The target is a bacterial aspartate racemase.

Target sequence: MKTIGLIGGTSWTSTIEYYRVLNEEVARRLGGLNCCQMVIYNVQFSELEGAMHSGRWDDAANILSTAAGKLQAAGADAVVMCSNLIHRMYDQVQGAVEVPVLHLGDALAADIKAKGYKKVALLGARHTMQETFYRGRIAEKSGAEILIPNDADCQYIDTAIFSRMCANVYLDEDRARFLSIIAELQAQGAEAVILGCTELPVLLPETPIPQLSSIDLHCLYAVNWAMAA

Starting minibinder sequence: MSAGQELRNSYFDPGTPERRLLDAALALAGDVARTSPDAAVRARARQKYRRIQRYYYMLMFDYENNDPEKYEIFLDFLRDVRDEFSPDAQ

Computed backbone of the complex, before any changes:
């Protein structure tokens, strides 16, 4: 199998999830004592955060581009950016290396296309649902239409995530309301739902249509790439 | 959101009371998560630590437009974490 390079430390807690899922997926496919061949470069998150917080996006992109270059020099055949946040700088990072940087949105699109979905719902924080570059990339690469809730429901979802679920408050009335919103999107033809933040699978252990997990699909996409002949 | 400089605010700038509160809450929760003799307390402290990081992540993207209510919700959460894991509370 080819070697996967991880840009980690973005934060390090999400990098642990990528490490676990990648190894579990390789072990599931190959069995026995098999694991994922990988190199990890953890950036200094306080420096990355400081650059982003100060609006110094060129400096933030340079930190990530340097990490990608070090991964390529260390023998990585592809690079994975281990959080949604840093994909804002994807173009700069990809431009810094010859090896492919495997985009999270492309991973979602590949699964949607492979499953033949025509319409897929997207739920998340308001910014996640409203980023046309994110939705547009998924739609373009998958051929599927990406549906979001109406403006009032997007506002409700954003408030519920931020004000309650981020504080670890999961209400039955929020679960019922989210299921109603998903049913409305299902009535519009949604065949699956992207749960675009980590709180939503906790609120919604079951949904009337299949759920698409971003970390799981990103790792699946990377393993598929690394095992391709 | 583009990588532009148009949408910024000064919440949590270095040296602010808000930044000091953020740093204190992270330090207290992180220390308790590592050192408490009670496994349930360690687990709760780890969860609160991760929630602080999650809140801050969301504020960096959706709330750069200076939504005072969302910043106050996060500051209240930080105060609660600091108070829960202060040495006097253990």
């Amino acid at each position: 199998m080819k070697t996967i390079g991880l840009i980690g430390g973005t934060s390090w807690t999400s990098t642990i999830e990528y490490y676990r899922v990648l190894n579990e997926e390789v072990a599931r496919r190959l069995g026995g004592l098999n694991c994922c061949q990988m190199v990890i470069y953890n950036v200094q998150f306080s420096e990355l955060e400081g650059a982003m917080h100060s609006g110094r996006w060129d400096d933030a992109a340079n930190i990530l581009s340097t990490a990608a270059g070090k991964l390529q020099a260390a023998g990585a055949d592809a690079v994975v950016m281990c959080s949604n946040l840093i994909h804002r700088m994807y173009d700069q990072v990809q431009g810094a290396v010859e090896v492919p940087v495997l985009h999270l949105g492309d991973a979602l699109a590949a699964d949607i296309k492979a499953k033949g979905y025509k319409k897929v719902a997207l739920l998340g924080a308001r910014h996640t649902m409203q980023e046309t570059f994110y939705r547009g990339r998924i739609a373009e690469k998958s051929g599927a239409e990406i549906l979001i809730p109406n403006d009032a429901d997007c506002q409700y979802i954003d408030t519920a995530i931020f004000s309650r679920m981020c504080a670890n408050v999961y209400l039955d009335e929020d679960r019922a309301r989210f299921l109603s919103i998903i049913a409305e999107l299902q009535a519009q033809g949604a065949e699956a739902v992207i749960l675009g933040c980590t709180e939503l699978p906790v609120l919604l252990p079951e949904t009337p249509i299949p759920q698409l997990s971003s970390i799981d699909l990103h790792c699946l996409y990377a393993v598929n790439w690394a095992m391709a002949a | 959101m583009s990588a532009g400089q148009e949408l910024r605010n000064s919440y949590f700038d270095p040296g602010t009371p808000e930044r000091r509160l953020l740093d204190a809450a992270l330090a207290l929760a992180g220390d308790v998560a590592r050192t408490s003799p009670d496994a349930a307390v360690r687990a709760r402290a780890r969860q609160k630590y991760r929630r602080i990081q999650r809140y801050y992540y969301m504020l960096m993207f959706d709330y750069e437009n200076n939504d005072p209510e969302k910043y106050e919700i996060f500051l209240d959460f930080l105060r609660d974490v600091r108070d829960e894991f202060s040495p006097d509370a253990q």

All structures and effects on binding here are computed, not measured, and reflect how a structure prediction model judges each interface.

The first mutant swaps R to Y at position 51 of the binder, and predicted binding stays about the same. From helix 3, the arginine forms a salt bridge with target E199, rests against C166, and hydrogen bonds to Y170 and the M165 backbone. Tyrosine trades these for packing against target A167 and N168 and a hydrogen bond to N168. Hydrogen bonds from binder Q47, Y55 and Y63 also disappear, so the new packing may be offsetting some losses. The starting design remains the parent.

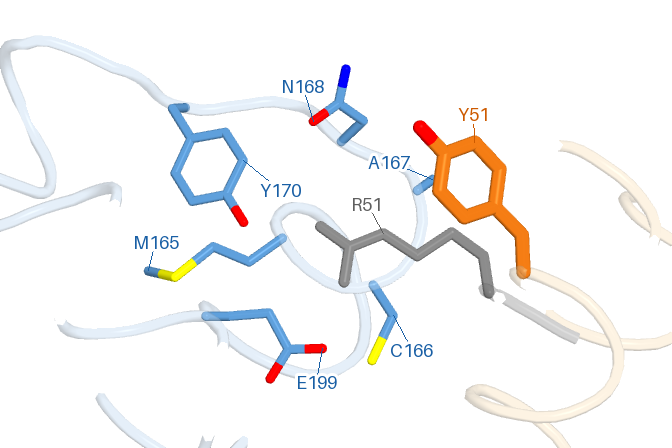
R to Y at position 51, with the old side chain in gray, the new one in orange, and target M165, C166, A167, N168, Y170 and E199 in blue. Here and below, any dashes link polar atoms that lie close in one sampled model; some don't hold up in repeat predictions, and the text doesn't count them.

Swapping Q to S at position 5 makes no real difference to the modelled interface. The glutamine, in helix 1, only grazes target S54, and the shorter serine finds no lasting contact, so there is probably little to lose. Q5 stays.

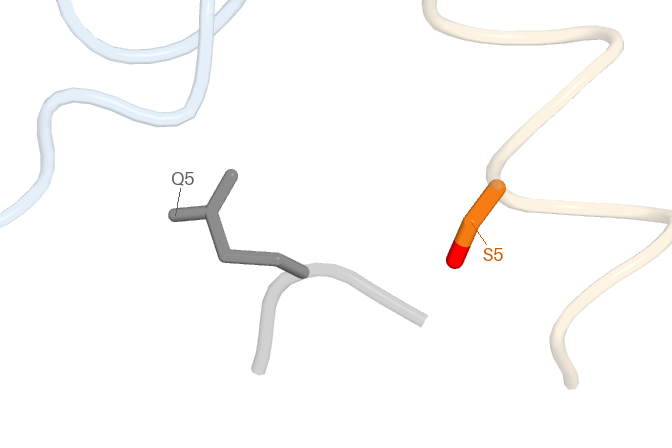
Q to S at position 5, with the old binder overlaid on the new pose and no target residue near enough to draw.

M to K at position 60 is expected to hurt. This helix 3 methionine lies against target H53, whereas the lysine mutant cannot be placed reliably. A charge may be unwelcome where a nonpolar side chain sat, but there are no trustworthy contacts to confirm that. The swap is dropped.

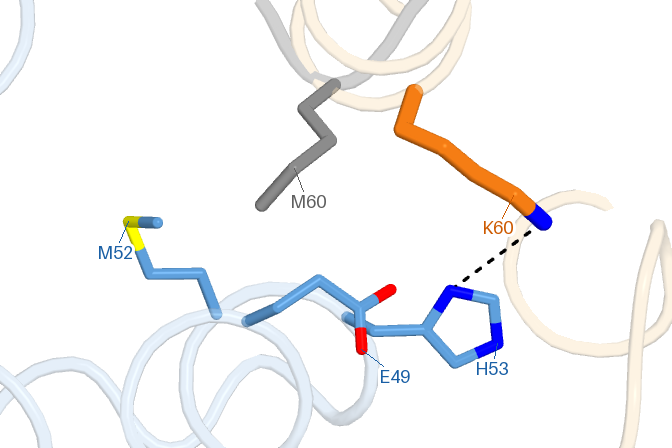
M to K at position 60, near target E49, M52 and H53.

The next mutant combines R to E at position 54 with F to R at position 77, and its predicted binding is level with the parent's. On helix 3, a salt bridge to target E199 gives way to neighboring negative charges. On helix 4, arginine leans on target A167 as the phenylalanine did. The charge reversal looks costly, but binder Y55 picks up a hydrogen bond to target E199 and packing with I161, which may compensate. Neither swap is kept.

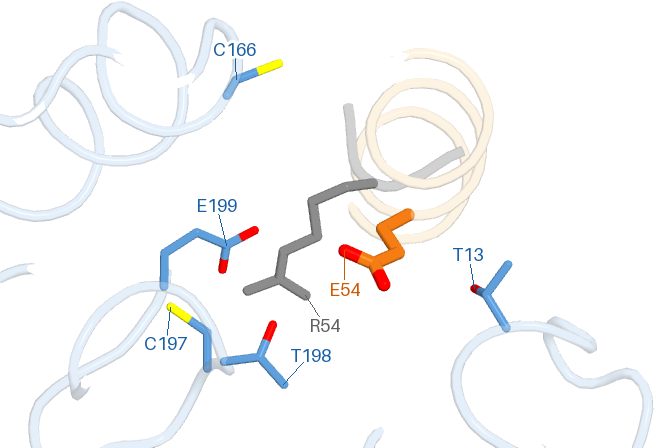
R to E at position 54, with target T13, C166, C197, T198 and E199.

G to A at position 4 is neutral in the prediction. Alanine generally suits a helix better than glycine, but neither residue holds a contact with the target from this spot in helix 1. The parent is unchanged.

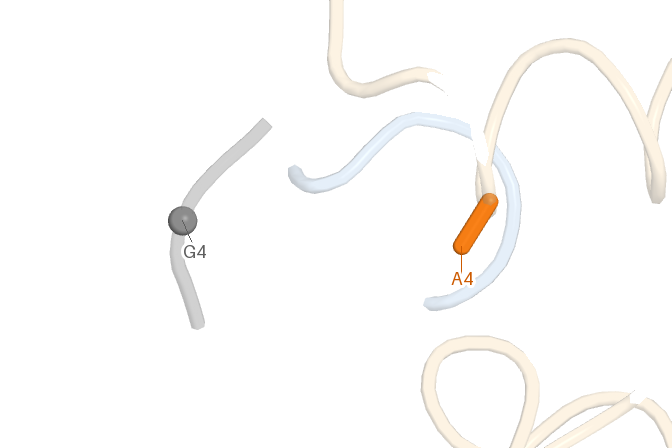
G to A at position 4, with the old binder superimposed on the new pose and no target residue within drawing range.

D to G at position 13 gives a predicted gain. The aspartate, in a binder loop, hydrogen bonds to target H53, which glycine hardly reaches. Elsewhere, binder Q5 gains a hydrogen bond to the target H53 backbone and binder F61 settles against target W57 and I86, while some other helix 3 contacts fade. Glycine's backbone freedom may let the binder seat itself better, which could outweigh a lost hydrogen bond. This mutant becomes the parent.

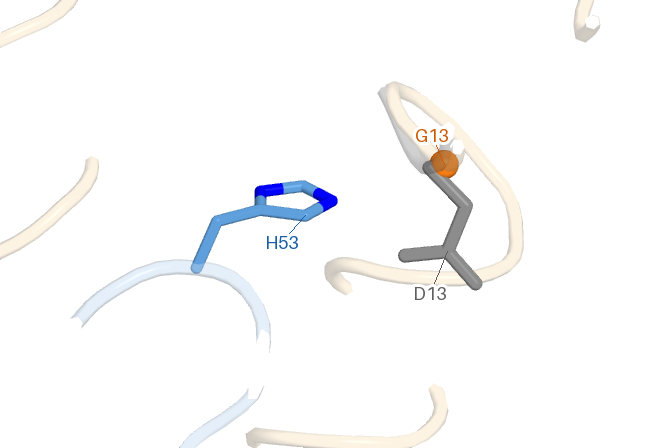
D to G at position 13, beside target H53.

With M to L at position 60, the modelled interface improves. In the current parent, methionine only brushes target E49, M52 and W57, while leucine sits against E49 and H53. Leucine is branched and less flexible, so it plausibly fills this space at a smaller cost in lost motion. L60 is carried forward.

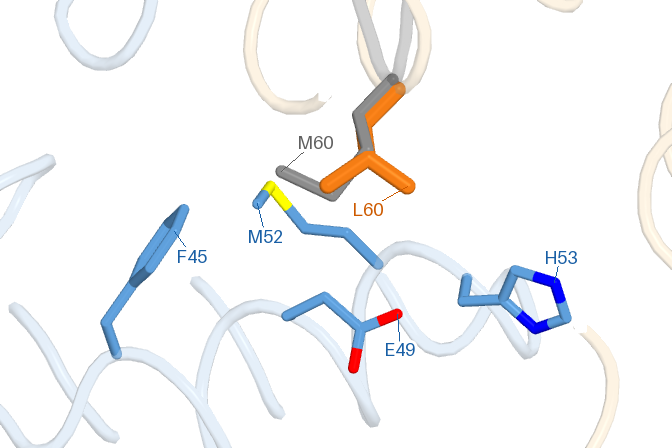
M to L at position 60, among target F45, E49, M52 and H53.

Changing R to D at position 51 brings neither a predicted gain nor a loss. The arginine's salt bridge to target E199, its packing, and its hydrogen bonds to Y170 and the C166 backbone all go, leaving aspartate in glancing contact with C166 and N168. The arginine seems to contribute less than its contacts suggest, perhaps because ordering and desolvating it uses up much of the benefit. The parent stands.

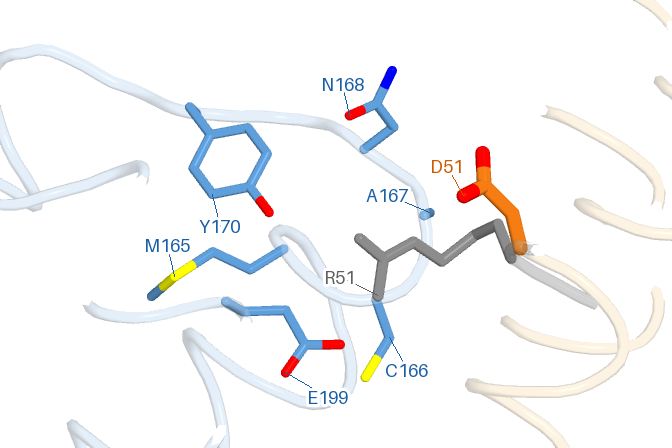
R to D at position 51, with target M165, C166, A167, N168, Y170 and E199.

Pairing L to M at position 60 with F to V at position 61 is predicted to weaken binding. Methionine loosens the contact with target E49 and H53. Next to it on helix 3, the phenylalanine spans target M52, W57, L85, I86 and R88, while valine reaches just M52 and L85. Poorer coverage of this largely hydrophobic patch probably hurts, but methionine already ranks below leucine at 60, so valine's share is uncertain. Both swaps are discarded.

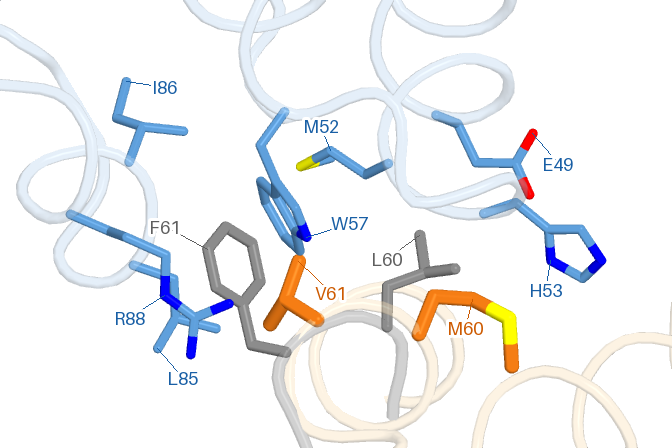
L to M at position 60 and F to V at position 61, with target E49, M52, H53, W57, L85, I86 and R88.

Y to M at position 55 comes out as a predicted loss. The helix 3 tyrosine lies across target F162, C166 and A167 and hydrogen bonds to the F162 backbone. Methionine keeps the packing with F162 and C166 but gives up the rest, and binder R51 shifts from target E199 toward N168. The cost may come from the swap itself or from its effect on that neighbor. The parent keeps Y55.

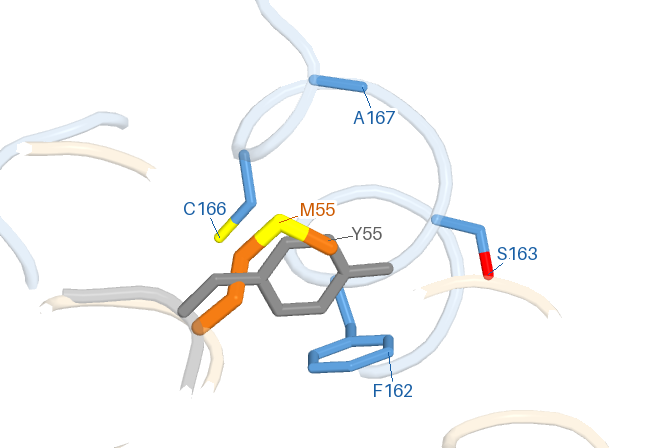
Y to M at position 55, facing target F162, S163, C166 and A167.

After a swap of M to F at position 58, the modelled interface deteriorates sharply. Methionine on helix 3 contacts target F162 and C166, and the ring adds L85, A125 and H127. Meanwhile, binder R51 stops packing against target E199, and the hydrogen bonds around target H53 rearrange. The added contacts do not explain so large a drop, though a rigid ring may disturb the fit where a flexible chain can adapt. M58 stays.

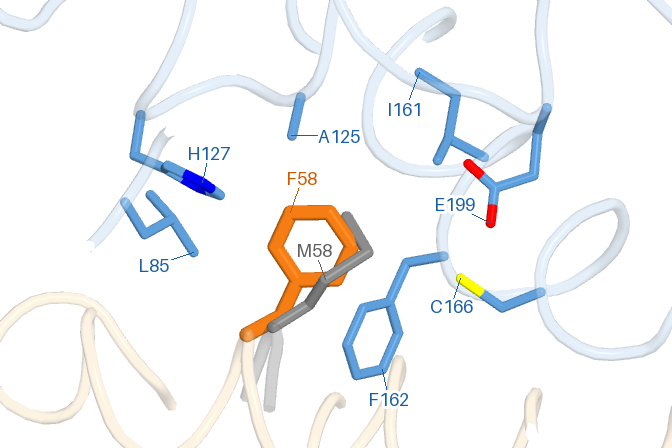
M to F at position 58, surrounded by target L85, A125, H127, I161, F162, C166 and E199.

A mutant with Y to K at position 55 is expected to bind more weakly than the parent. Lysine preserves the hydrogen bond to the target F162 backbone and the packing with F162 and C166, so that bond alone is apparently not enough. As with methionine, contact with target A167 is lost and binder R51 leaves target E199, which hints that positions 51 and 55 influence each other. The swap is not kept.

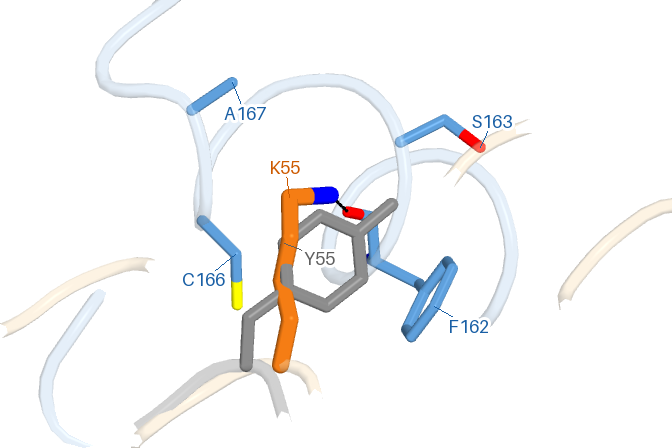
Y to K at position 55, next to target F162, S163, C166 and A167.

Together, R to Y at position 19 and M to Y at position 58 produce a predicted loss. On helix 2, the salt bridge to target E49 becomes a hydrogen bond. At 58, the ring meets target L85, H127 and F162 but no longer C166. The result fits the idea that aromatics suit 58 poorly, although the missing salt bridge could also matter. Neither swap goes forward.

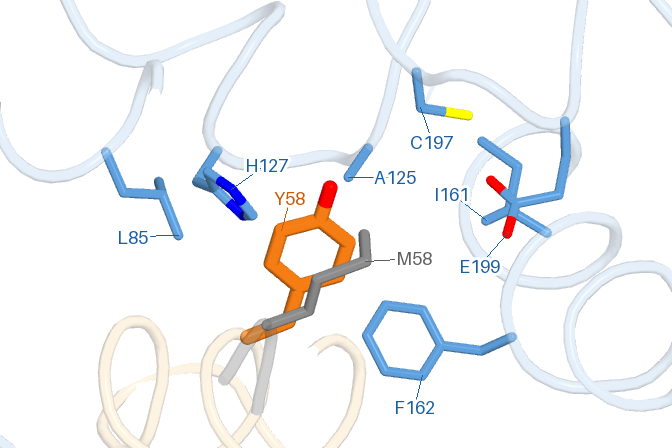
M to Y at position 58, with target L85, A125, H127, I161, F162, C197 and E199.

R to F at position 8 is predicted to strengthen binding. The helix 1 arginine both packs against target H53 and hydrogen bonds with it, and phenylalanine retains only the packing. However, binder N9 now hydrogen bonds to target H53, and binder Q5 to the target S54 backbone. An aromatic ring is a reasonable partner for histidine and may position the helix so that its neighbors supply the polar contacts. Farther off, binder Y55 loses its hold on target A167 and the F162 backbone. This mutant is the new parent.

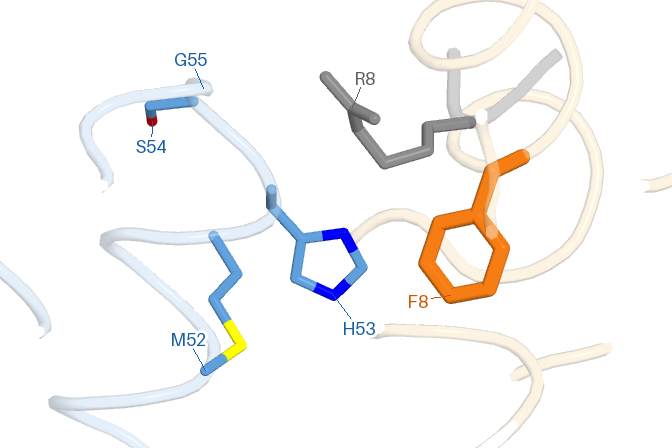
R to F at position 8, near target M52, H53, S54 and G55.

Combining R to S at position 51 with Y to M at position 55 is expected to help. Of the arginine's network, serine keeps only the hydrogen bond to the target C166 backbone. The tyrosine, which in this parent hydrogen bonds to target E199 and the I161 backbone, gives way to a methionine resting on F162. Binder Q47, R54 and Y63 gain packing with target N168, C166 and M52, respectively.

Methionine at 55 is a predicted loss in the earlier parent, so context appears to matter. It may work better with a small residue one helical turn away, but position 8 has changed too, and serine is never tested alone. Both swaps are carried forward, with the credit going to the pair.

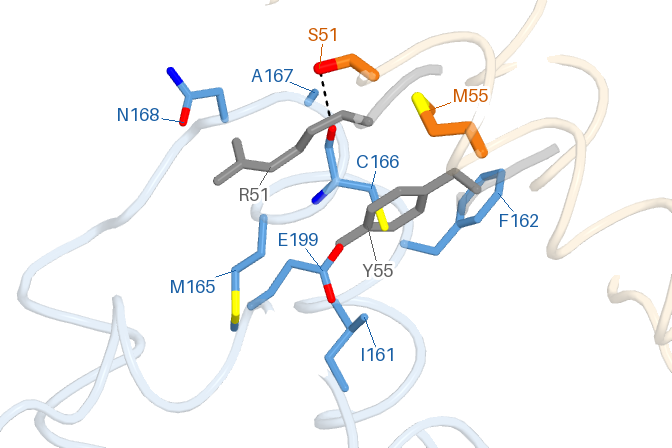
R to S at position 51 and Y to M at position 55, with target I161, F162, M165, C166, A167, N168 and E199.

S to N at position 51 plus Q to L at position 53 makes the modelled interface deteriorate. Asparagine retains the bond to the target C166 backbone and adds packing with C166 and A167. Leucine, also on helix 3, cannot replace the glutamine's hydrogen bond to target T13 and only skims W12 and T13. Either the added bulk at 51 or a poor fit at 53 could be responsible. The parent is retained.

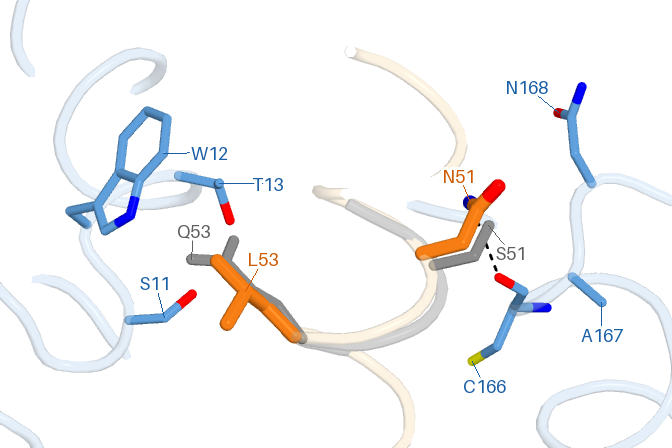
S to N at position 51 and Q to L at position 53, with target S11, W12, T13, C166, A167 and N168.

Q to V at position 53 leaves predicted binding essentially unchanged. The hydrogen bond to target T13 is lost, but valine nestles against W12 and T13. That bond therefore looks dispensable, at least when nonpolar contact takes its place. Q53 stays.

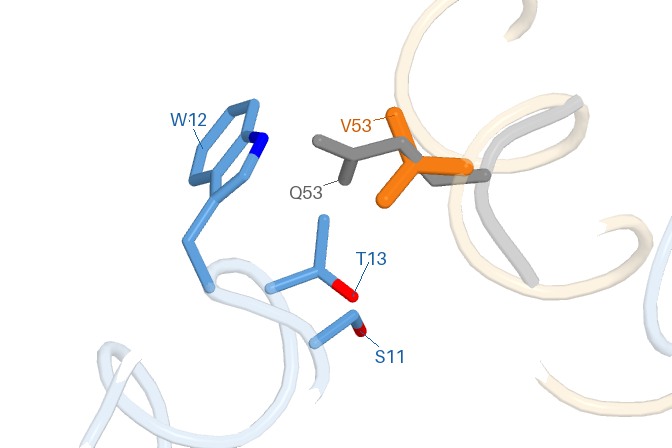
Q to V at position 53, beside target S11, W12 and T13.

For S to Y at position 51, the result is a predicted loss. Tyrosine covers target C166, A167 and N168 and hydrogen bonds to N168, but the bond to the C166 backbone goes, as does binder Q47's packing with target N168. Tyrosine ties with arginine in the starting design, so the preference for serine may reflect a closer fit in this parent. The swap is dropped.

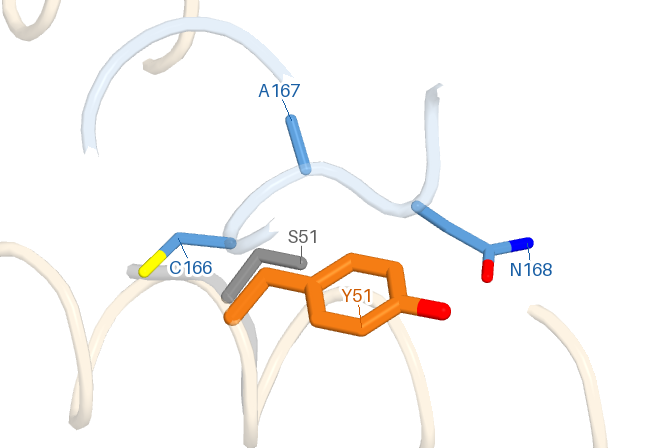
S to Y at position 51, against target C166, A167 and N168.

The best design overall carries R to F at position 8, D to G at position 13, R to S at position 51, Y to M at position 55 and M to L at position 60. It ranks far above the start in predicted binding, and its interface is modelled with confidence.

Final sequence: MSAGQELFNSYFGPGTPERRLLDAALALAGDVARTSPDAAVRARARQKYRSIQRMYYMLLFDYENNDPEKYEIFLDFLRDVRDEFSPDAQ

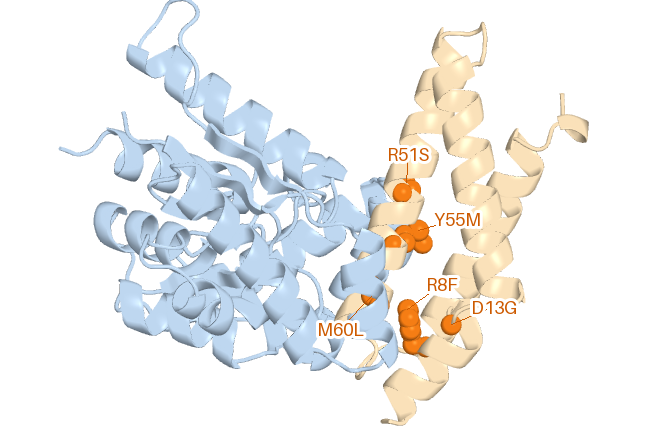
The whole final complex, with the target in pale blue, the binder in pale orange and the side chains that differ from the start as orange spheres.

Against this target, the predictions favor an interface carried by a largely hydrophobic face of binder helix 3. They prefer leucine at 60, against target F45, E49 and M52, and flexible methionine at 58, which joins binder M55 and L59 around target F162. Binder F61 covers target M52, W57, L85 and I86 and looks worth keeping large. Binder Y56 and Y57 add packing and hydrogen bonds, though no mutant tests them. Serine at 51, bonded to the target C166 backbone, is favored together with methionine at 55.

Near target H53, the predictions favor phenylalanine at binder position 8 and glycine at 13. Salt bridges link binder R19, R54, D62 and K70 to target E49, E199, R126 and D158, respectively, but none is shown to be essential. Binder positions 4, 5 and 53 tolerate the single swaps tried.

The predictions argue against aromatics at 58, especially phenylalanine, as well as lysine at 55 or 60 and tyrosine at 51 once the serine and methionine pair is in place. At 51 and 58, the favored side chain is the one that seems to fit its neighbors, even when a larger one touches more of the target.